Biochemist: Which surface does this nanobody cover? The target is a PucR family transcriptional regulator from Streptomyces, possibly just one domain of it.

Target sequence: MDQGDAARRVRLVREALVLVAASAEEQRAWVSRAGVGTDEIALMFDDVLRLGDGLVPGLQAIDAVFAGMTADRTVDHWSVAALAEDEGWERARLLAREILGRQRSCAGASWPFAQFPAPLGKLT

Starting nanobody sequence: DVQLVESGGGLVQPGGSLRLSCAASGFTFSSYSMSWFRQAPGKEREFIGAIARGSDRTYYADSEKGRFTISRDNSKNTLYLQMNSLRPEDTAVYYCAALSRYSPRREPNYDYWGQGTLVTVSS

This is the structural model for those sequences.
Amino acid sequence: MDQGDAARRVRLVREALVLVAASAEEQRAWVSRAGVGTDEIALMFDDVLRLGDGLVPGLQAIDAVFAGMTADRTVDHWSVAALAEDEGWERARLLAREILGRQRSCAGASWPFAQFPAPLGKLT
Amino acid sequence: DVQLVESGGGLVQPGGSLRLSCAASGFTFSSYSMSWFRQAPGKEREFIGAIARGSDRTYYADSEKGRFTISRDNSKNTLYLQMNSLRPEDTAVYYCAALSRYSPRREPNYDYWGQGTLVTVSS
Repeated sequence: MDQGDAARRVRLVREALVLVAASAEEQRAWVSRAGVGTDEIALMFDDVLRLGDGLVPGLQAIDAVFAGMTADRTVDHWSVAALAEDEGWERARLLAREILGRQRSCAGASWPFAQFPAPLGKLT
Repeated sequence: DVQLVESGGGLVQPGGSLRLSCAASGFTFSSYSMSWFRQAPGKEREFIGAIARGSDRTYYADSEKGRFTISRDNSKNTLYLQMNSLRPEDTAVYYCAALSRYSPRREPNYDYWGQGTLVTVSS
């Protein structure tokens, strides 16, 4: 794998992580603006998960959270209200923030949440 | 070829116990969350419970909580359902299902389904 490809993969993974790490209110605004369900946030992460293999440690912990939320059909983890209320969403958010902080190597550093990626349903 | 094959069904008395197995082949078993469903005659297929990939955390429908236990053995590519305190209302065809993608509760699109094993709870 050449260095340009590795850098591209890391960038794509980080862009999806920014959305997972966003506050519940930011996530709510994003899904509302894009006209998508909350599961789109998890699906955007899923689409980059393999790109981070060997490059971005910690992604499997986030996968385990979303896989558990999907396997659990006894609770509606995917309502808009769940973004703020569900333990799975909060855990995924904290895990994503930890990964993004490690990549920036600065404790307490600001996160670049100014731009979120386009939803998968709007890609060509 | 992907296969999910349920076994262990049969006739059991009320109050009895039964252990179902779901043998998987043709895919990487440990990469899938696994679920159990059942369908009684004339009724819709009903979610019983699931075991999530990776974490092996289990989830159960409220009606079955405390009576049923889901487990998996990745070395044998097998999913299990232990059913205790069986009732006539548990009479159904039991199915296992596999899921790899995230999906909202209302619209799960399971990748694979078994053919089912019949459990009859009767005196």

Structural biologist: It covers two helical stretches and an adjoining loop. The target offers acidic D39, D46 and D63, a patch of small residues at A67, G68 and A71, and R73 in the loop. Numbering is sequential along each chain, with no antibody scheme. All structures and binding effects here are computed, and only experiments could confirm them.

Biochemist: Call the best design so far the incumbent. The first variant has S33L and R53Q. S33 in CDR1 grazes target A67 and A71, while R53 in CDR2 forms a salt bridge with target D63 and rests against A67. What happens?

Structural biologist: It ranks far lower, and no reliable binding pose emerges. Glutamine cannot keep the salt bridge, which may matter, but I cannot separate that from the added bulk of leucine.

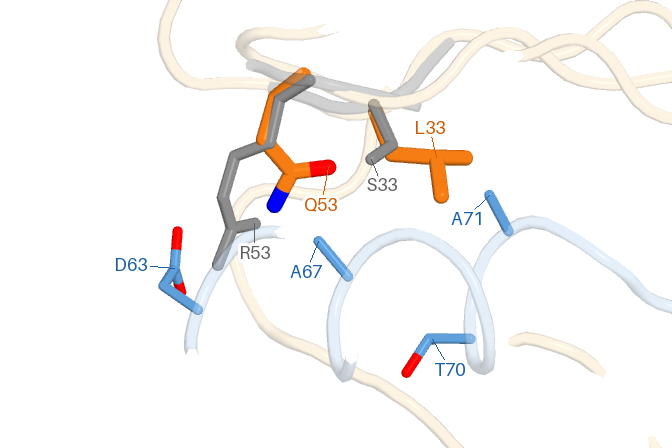
R53Q and S33L overlaid on the incumbent's pose, with old side chains gray, new ones orange, and target D63, A67, T70 and A71 blue. Each close-up shows one of several predicted models, with close polar atoms joined by dashes; some don't hold up in repeat predictions, and the text doesn't count them.

Biochemist: What about R53Y with R101Y? R53 pairs with target D63, and R101 in CDR3 with target D46 and D47.

Structural biologist: That is predicted to be very harmful, leaving the nanobody's placement uncertain. Removing two positive charges that face an acidic surface is a plausible cause.

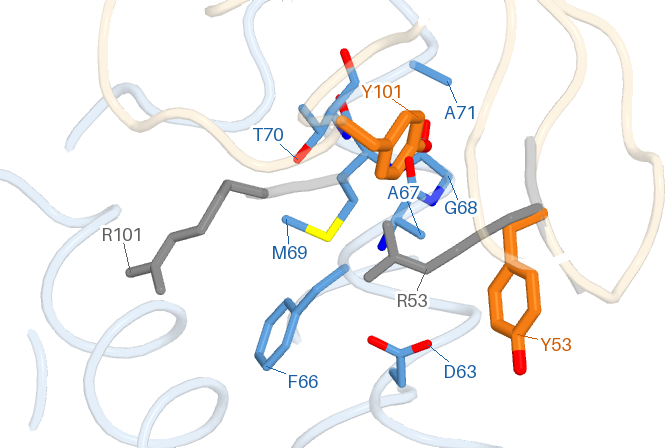
R53Y and R101Y overlaid on the incumbent's pose near target D63, F66, A67 and T70.

Biochemist: And S33F with A52W? Both original residues lightly touch target A67 and A71, and A52 in CDR2 also brushes target G68.

Structural biologist: This variant ranks much lower, with no dependable complex to inspect. The target's small side chains let its helix come close, so there may be no room for aromatic rings here.

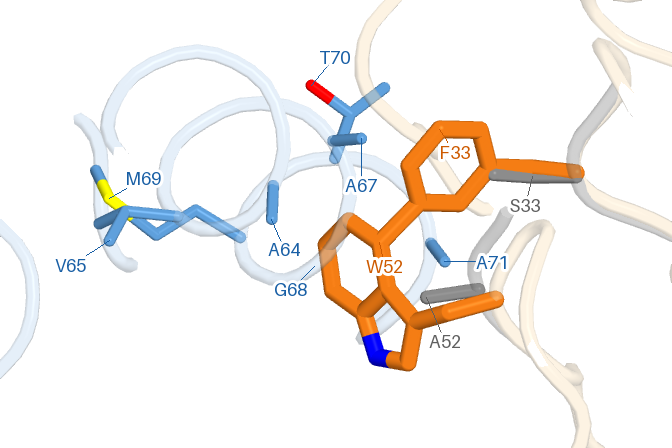
A52W and S33F overlaid on the incumbent's pose near target A67, G68 and A71.

Biochemist: Take S33V with P104L. S33 skims target A67 and A71, and P104 in CDR3 sits against target D39.

Structural biologist: The pair is predicted to be severely damaging. The pose is unresolved, so contacts offer no explanation, though losing proline could loosen CDR3.

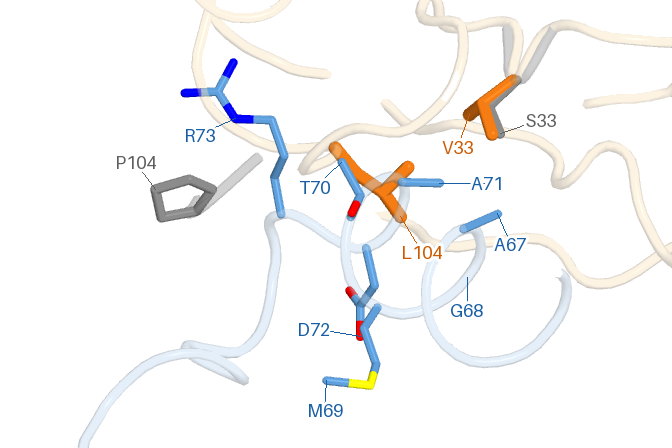
P104L and S33V overlaid on the incumbent's pose beside target A67 through R73.

Biochemist: How about R101Y with S103L? R101 bridges to target D46 and D47, and S103 in CDR3 has a backbone hydrogen bond with target T70.

Structural biologist: It ranks far below the incumbent and finds no convincing placement. Leucine can in principle keep a backbone bond, so I suspect its size, the lost arginine charge, or both.

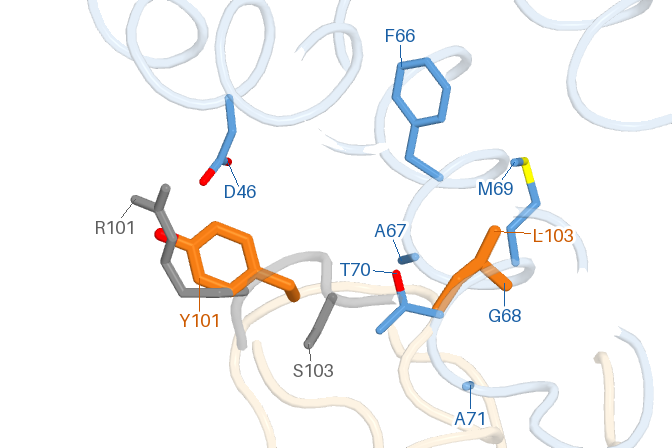
R101Y and S103L overlaid on the incumbent's pose near target D46, F66 and T70.

Biochemist: Further along CDR3 are R105D and R106W. R105 hydrogen bonds to the backbone of target R73, while R106 has no lasting contact.

Structural biologist: These mutations are predicted to be helpful, and the variant becomes the incumbent. D105 makes no stable contact, but W106 lies against target R73 and forms a backbone hydrogen bond with it. Tryptophan's broad ring suits packing against arginine, which may explain the gain, although the charge reversal at 105 could contribute.

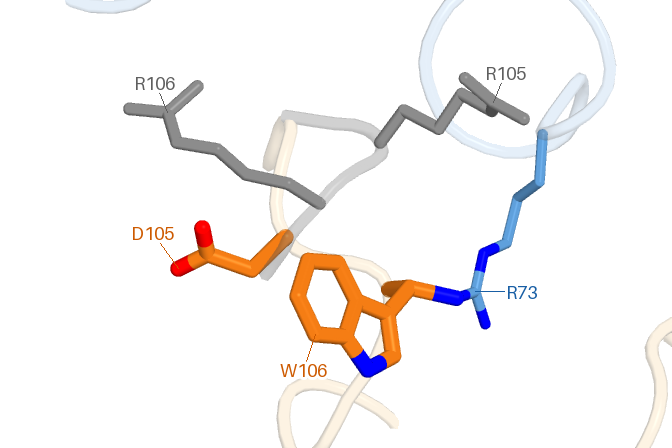
R105D and R106W beside target R73, with the previous binder overlaid on the new pose.

Biochemist: With those carried forward, what do Y102R and Y110Q do in CDR3? Y102 nestles among target A42, F45, D46, D63, F66 and A67, and hydrogen bonds to D63. Y110 only grazes target R73.

Structural biologist: They are predicted to be very harmful, and no trustworthy pose remains. Arginine might seem to suit the nearby acids, but this partly hydrophobic site between the helices probably prefers tyrosine's ring. Y110Q may share the blame.

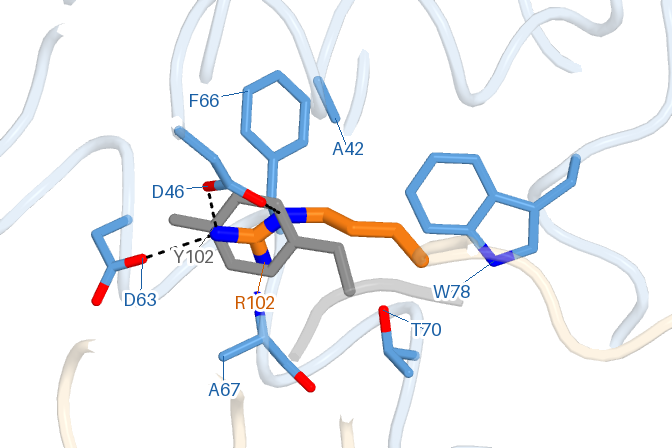
Y102R among target A42, D46, D63, F66 and A67.

Biochemist: Consider Y59F with S103I. In the incumbent, Y59 in CDR2 lies over target G68 and D72, and S103 keeps its backbone bond with target T70.

Structural biologist: The variant ranks far lower, without a well-defined complex. As with S103L, a bulky residue at 103 may crowd the interface, but this pair alone cannot tell us what losing the tyrosine hydroxyl does.

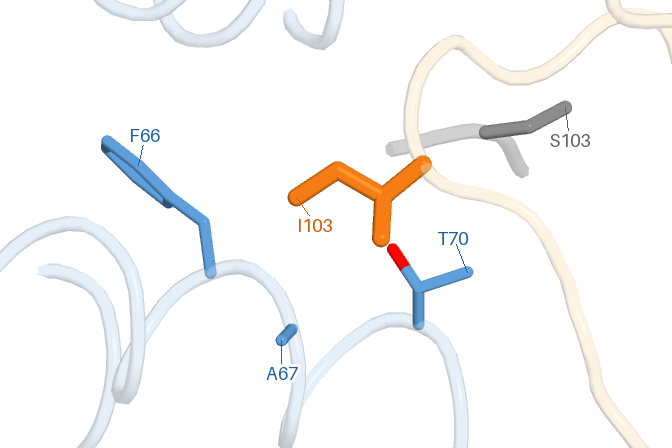
S103I near target F66, A67 and T70.

Biochemist: What of R53D with Y102W? Both original residues engage target D63, R53 by a salt bridge and Y102 by a hydrogen bond from between the helices.

Structural biologist: Together they are predicted to be highly damaging, and the binding geometry is uncertain. Aspartate would likely repel target D63, while tryptophan is larger than tyrosine and lacks its hydroxyl.

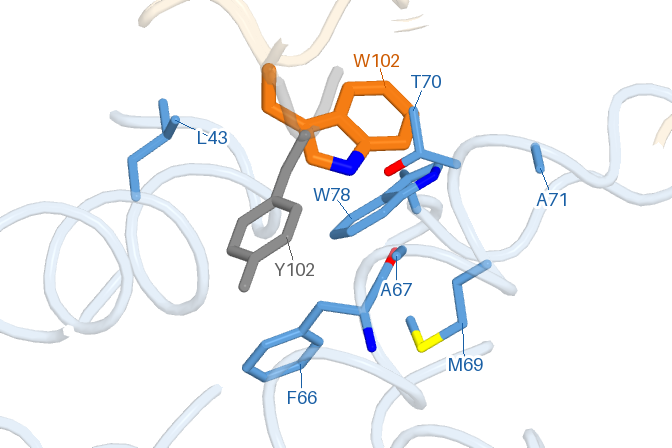
Y102W overlaid on the incumbent's pose near target L43, F66, T70 and W78.

Biochemist: And S103I with W106P? S103 has its backbone bond with target T70, and W106 both bonds with and leans on target R73.

Structural biologist: This ranks much lower and yields no credible pose. Proline removes the aromatic surface and constrains the backbone, so both CDR3 attachments may be disturbed at once.

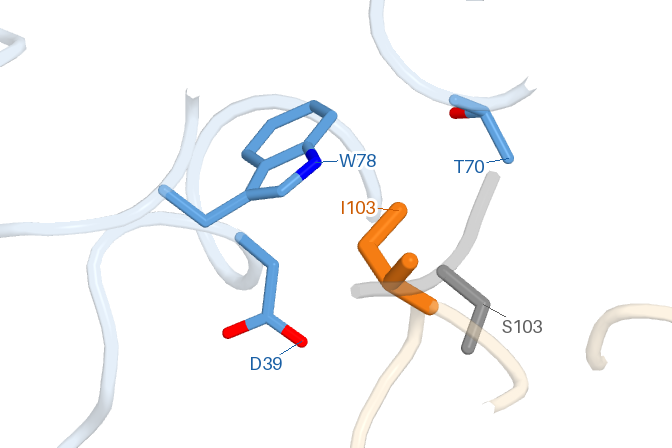
S103I near target D39, T70 and W78.

Biochemist: In CDR2, how do R53W and S55T fare? R53 contacts target D63 and A67, and S55 just reaches target A64.

Structural biologist: They rank far lower. W53 lies against target D63, A64 and A67 without the salt bridge, and T55 still only grazes A64. Binder R101 now pairs with target D63, and binder Y102 and P108 meet target T70, but the backbone bonds of S103 and W106 disappear. The added packing apparently cannot make up for the lost polar interactions.

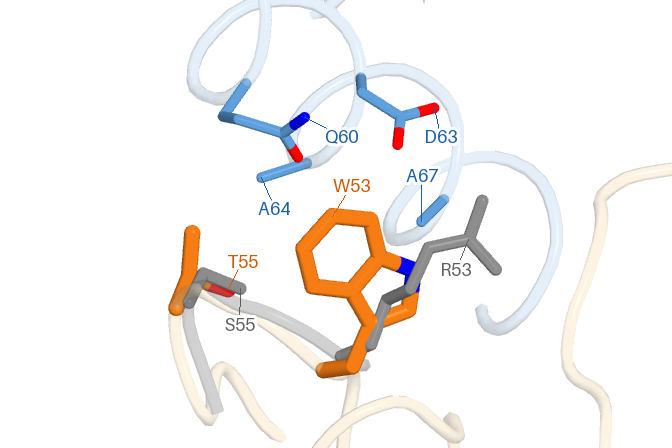
R53W and S55T beside target Q60, D63, A64 and A67.

Biochemist: Suppose the mutations are A52M and R53N. A52 brushes target A67, G68 and A71, next to the salt bridge from R53 to target D63.

Structural biologist: The prediction is that they are very harmful, with no reliable placement. Methionine may be too large for that spot. Every R53 replacement so far also removes the charge and ranks far lower, though always alongside another mutation.

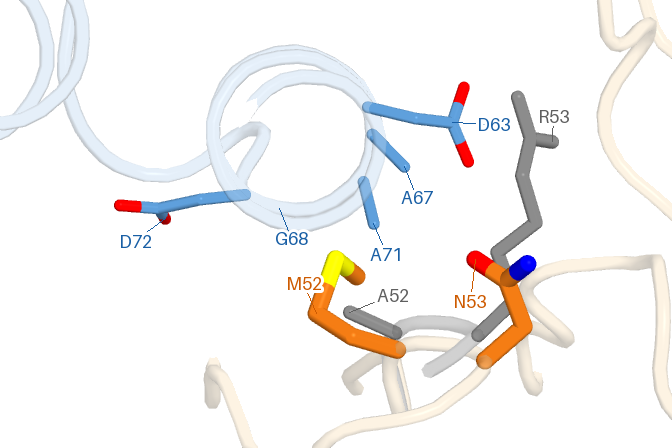
A52M and R53N overlaid on the incumbent's pose near target D63, A67, G68 and A71.

Biochemist: What about Y59V with Y110H? Y59 covers target G68 and D72, and Y110 has a glancing contact with target R73.

Structural biologist: That variant ranks far below the incumbent, and its pose is unsettled. Valine may be too short to cover the surface that glycine leaves open, although I cannot exclude an effect of the histidine.

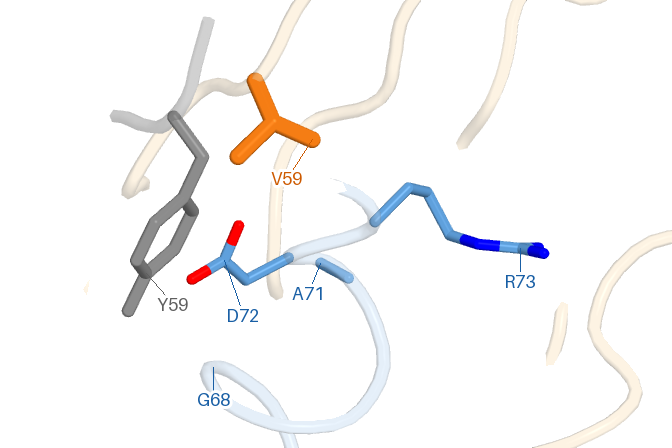
Y59V beside target G68, A71, D72 and R73.

Biochemist: And R101A with S103R? In this incumbent R101 only skims target T70, the residue with which S103 makes its backbone bond.

Structural biologist: Moving the arginine this way is predicted to be strongly damaging. There is no dependable structure to read, but leucine, isoleucine and arginine at 103 all appear in much poorer variants, suggesting limited space.

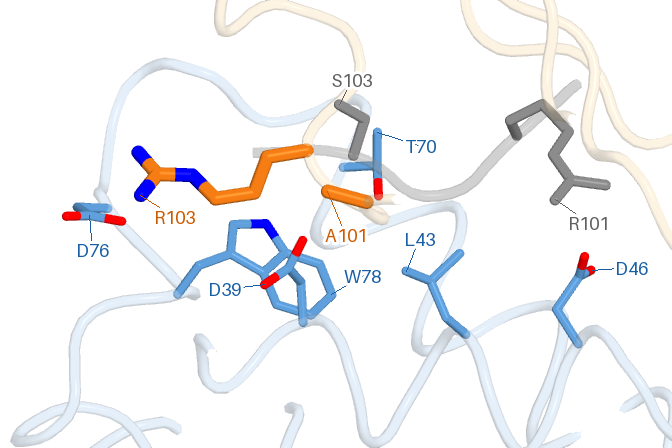
S103R and R101A near target D39, D46, T70 and W78.

Biochemist: How does W106R with Y110S compare? W106 rests on target R73 and bonds with it through the backbone, while Y110 touches it lightly.

Structural biologist: It ranks lower. R106 merely brushes target R73 and T74, and S110 has no persistent contact, although binder R101 gains a salt bridge with target D47. This fits a useful role for tryptophan without isolating it.

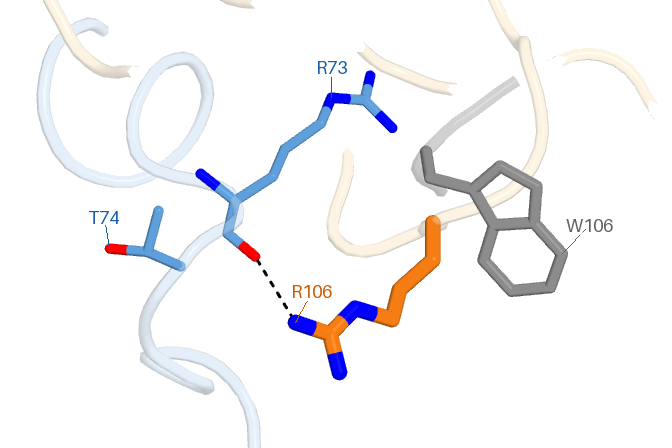
W106R beside target R73 and T74.

Biochemist: What if W106R comes with S33V instead? That alters the residue lying on target R73 and the one grazing target A67 and A71.

Structural biologist: The combination ranks far lower, and the nanobody shifts. V33 presses on target A67, and R106 forms a salt bridge with target D76. Framework F47 moves from target R73 to G68, A71 and D72, while binder A50 and R53 lose their packing on target A71 and A67, respectively. The new contacts seem to come at the expense of the original fit.

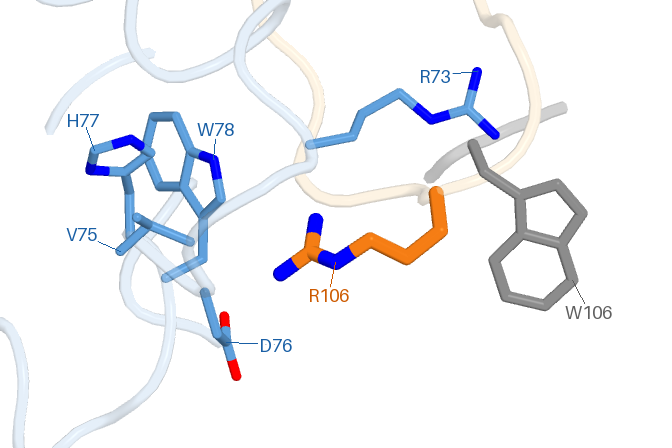
W106R near target R73, D76 and W78.

Biochemist: What happens with Y59F and L99I? Y59 lies against target G68 and D72, and L99 in CDR3 just reaches target T70.

Structural biologist: They are predicted to be advantageous, and this variant becomes the incumbent. F59 covers target A71 as well as G68 and D72, while I99 still only grazes target T70. A less polar ring may suit this patch, or isoleucine may help shape CDR3. The result also points to S103I as the likelier problem in its earlier pairing with Y59F.

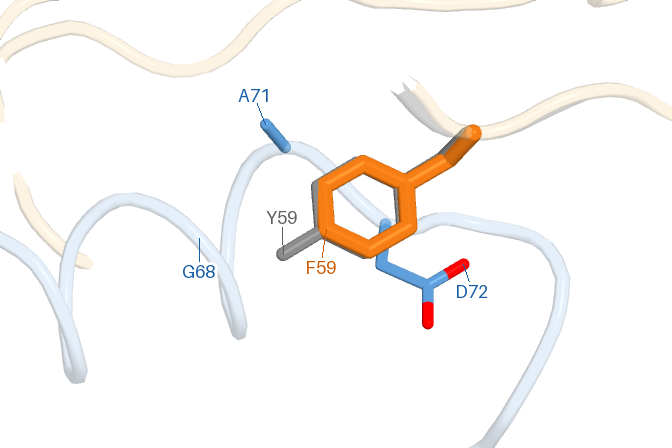
Y59F beside target G68, A71 and D72.

Biochemist: Which design is best overall?

Structural biologist: This incumbent, carrying Y59F, L99I, R105D and R106W. It ranks far higher than the start, and its interface is predicted with confidence.

Final nanobody sequence: DVQLVESGGGLVQPGGSLRLSCAASGFTFSSYSMSWFRQAPGKEREFIGAIARGSDRTFYADSEKGRFTISRDNSKNTLYLQMNSLRPEDTAVYYCAAISRYSPDWEPNYDYWGQGTLVTVSS

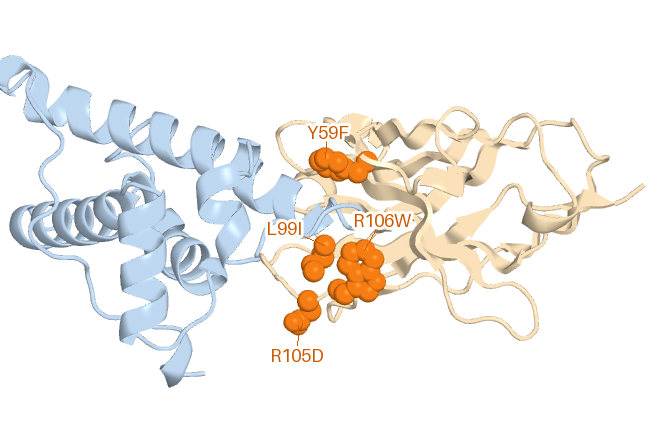
The final complex, with the target pale blue, the binder pale orange and side chains that differ from the start as orange spheres.

Biochemist: So what does this target want from a binder?

Structural biologist: The predictions favor tyrosine at binder position 102, seated between the helices, and arginine at 53, both engaging target D63. They favor phenylalanine at 59 over target G68, A71 and D72, and tryptophan at 106 against target R73, which binder F47 and P108 also contact. A small serine at 103 keeps the backbone bond with target T70, binder P104 meets target D39 and W78, and binder A50 rests on target A71.

They disfavor extra bulk at binder positions 33, 52 and 103, loss of the positive charge at 53, and replacement of Y102. Because the mutations come in pairs, each preference is an inference. New salt bridges or extra packing are not expected to help if they displace the contacts already holding the helices and loop.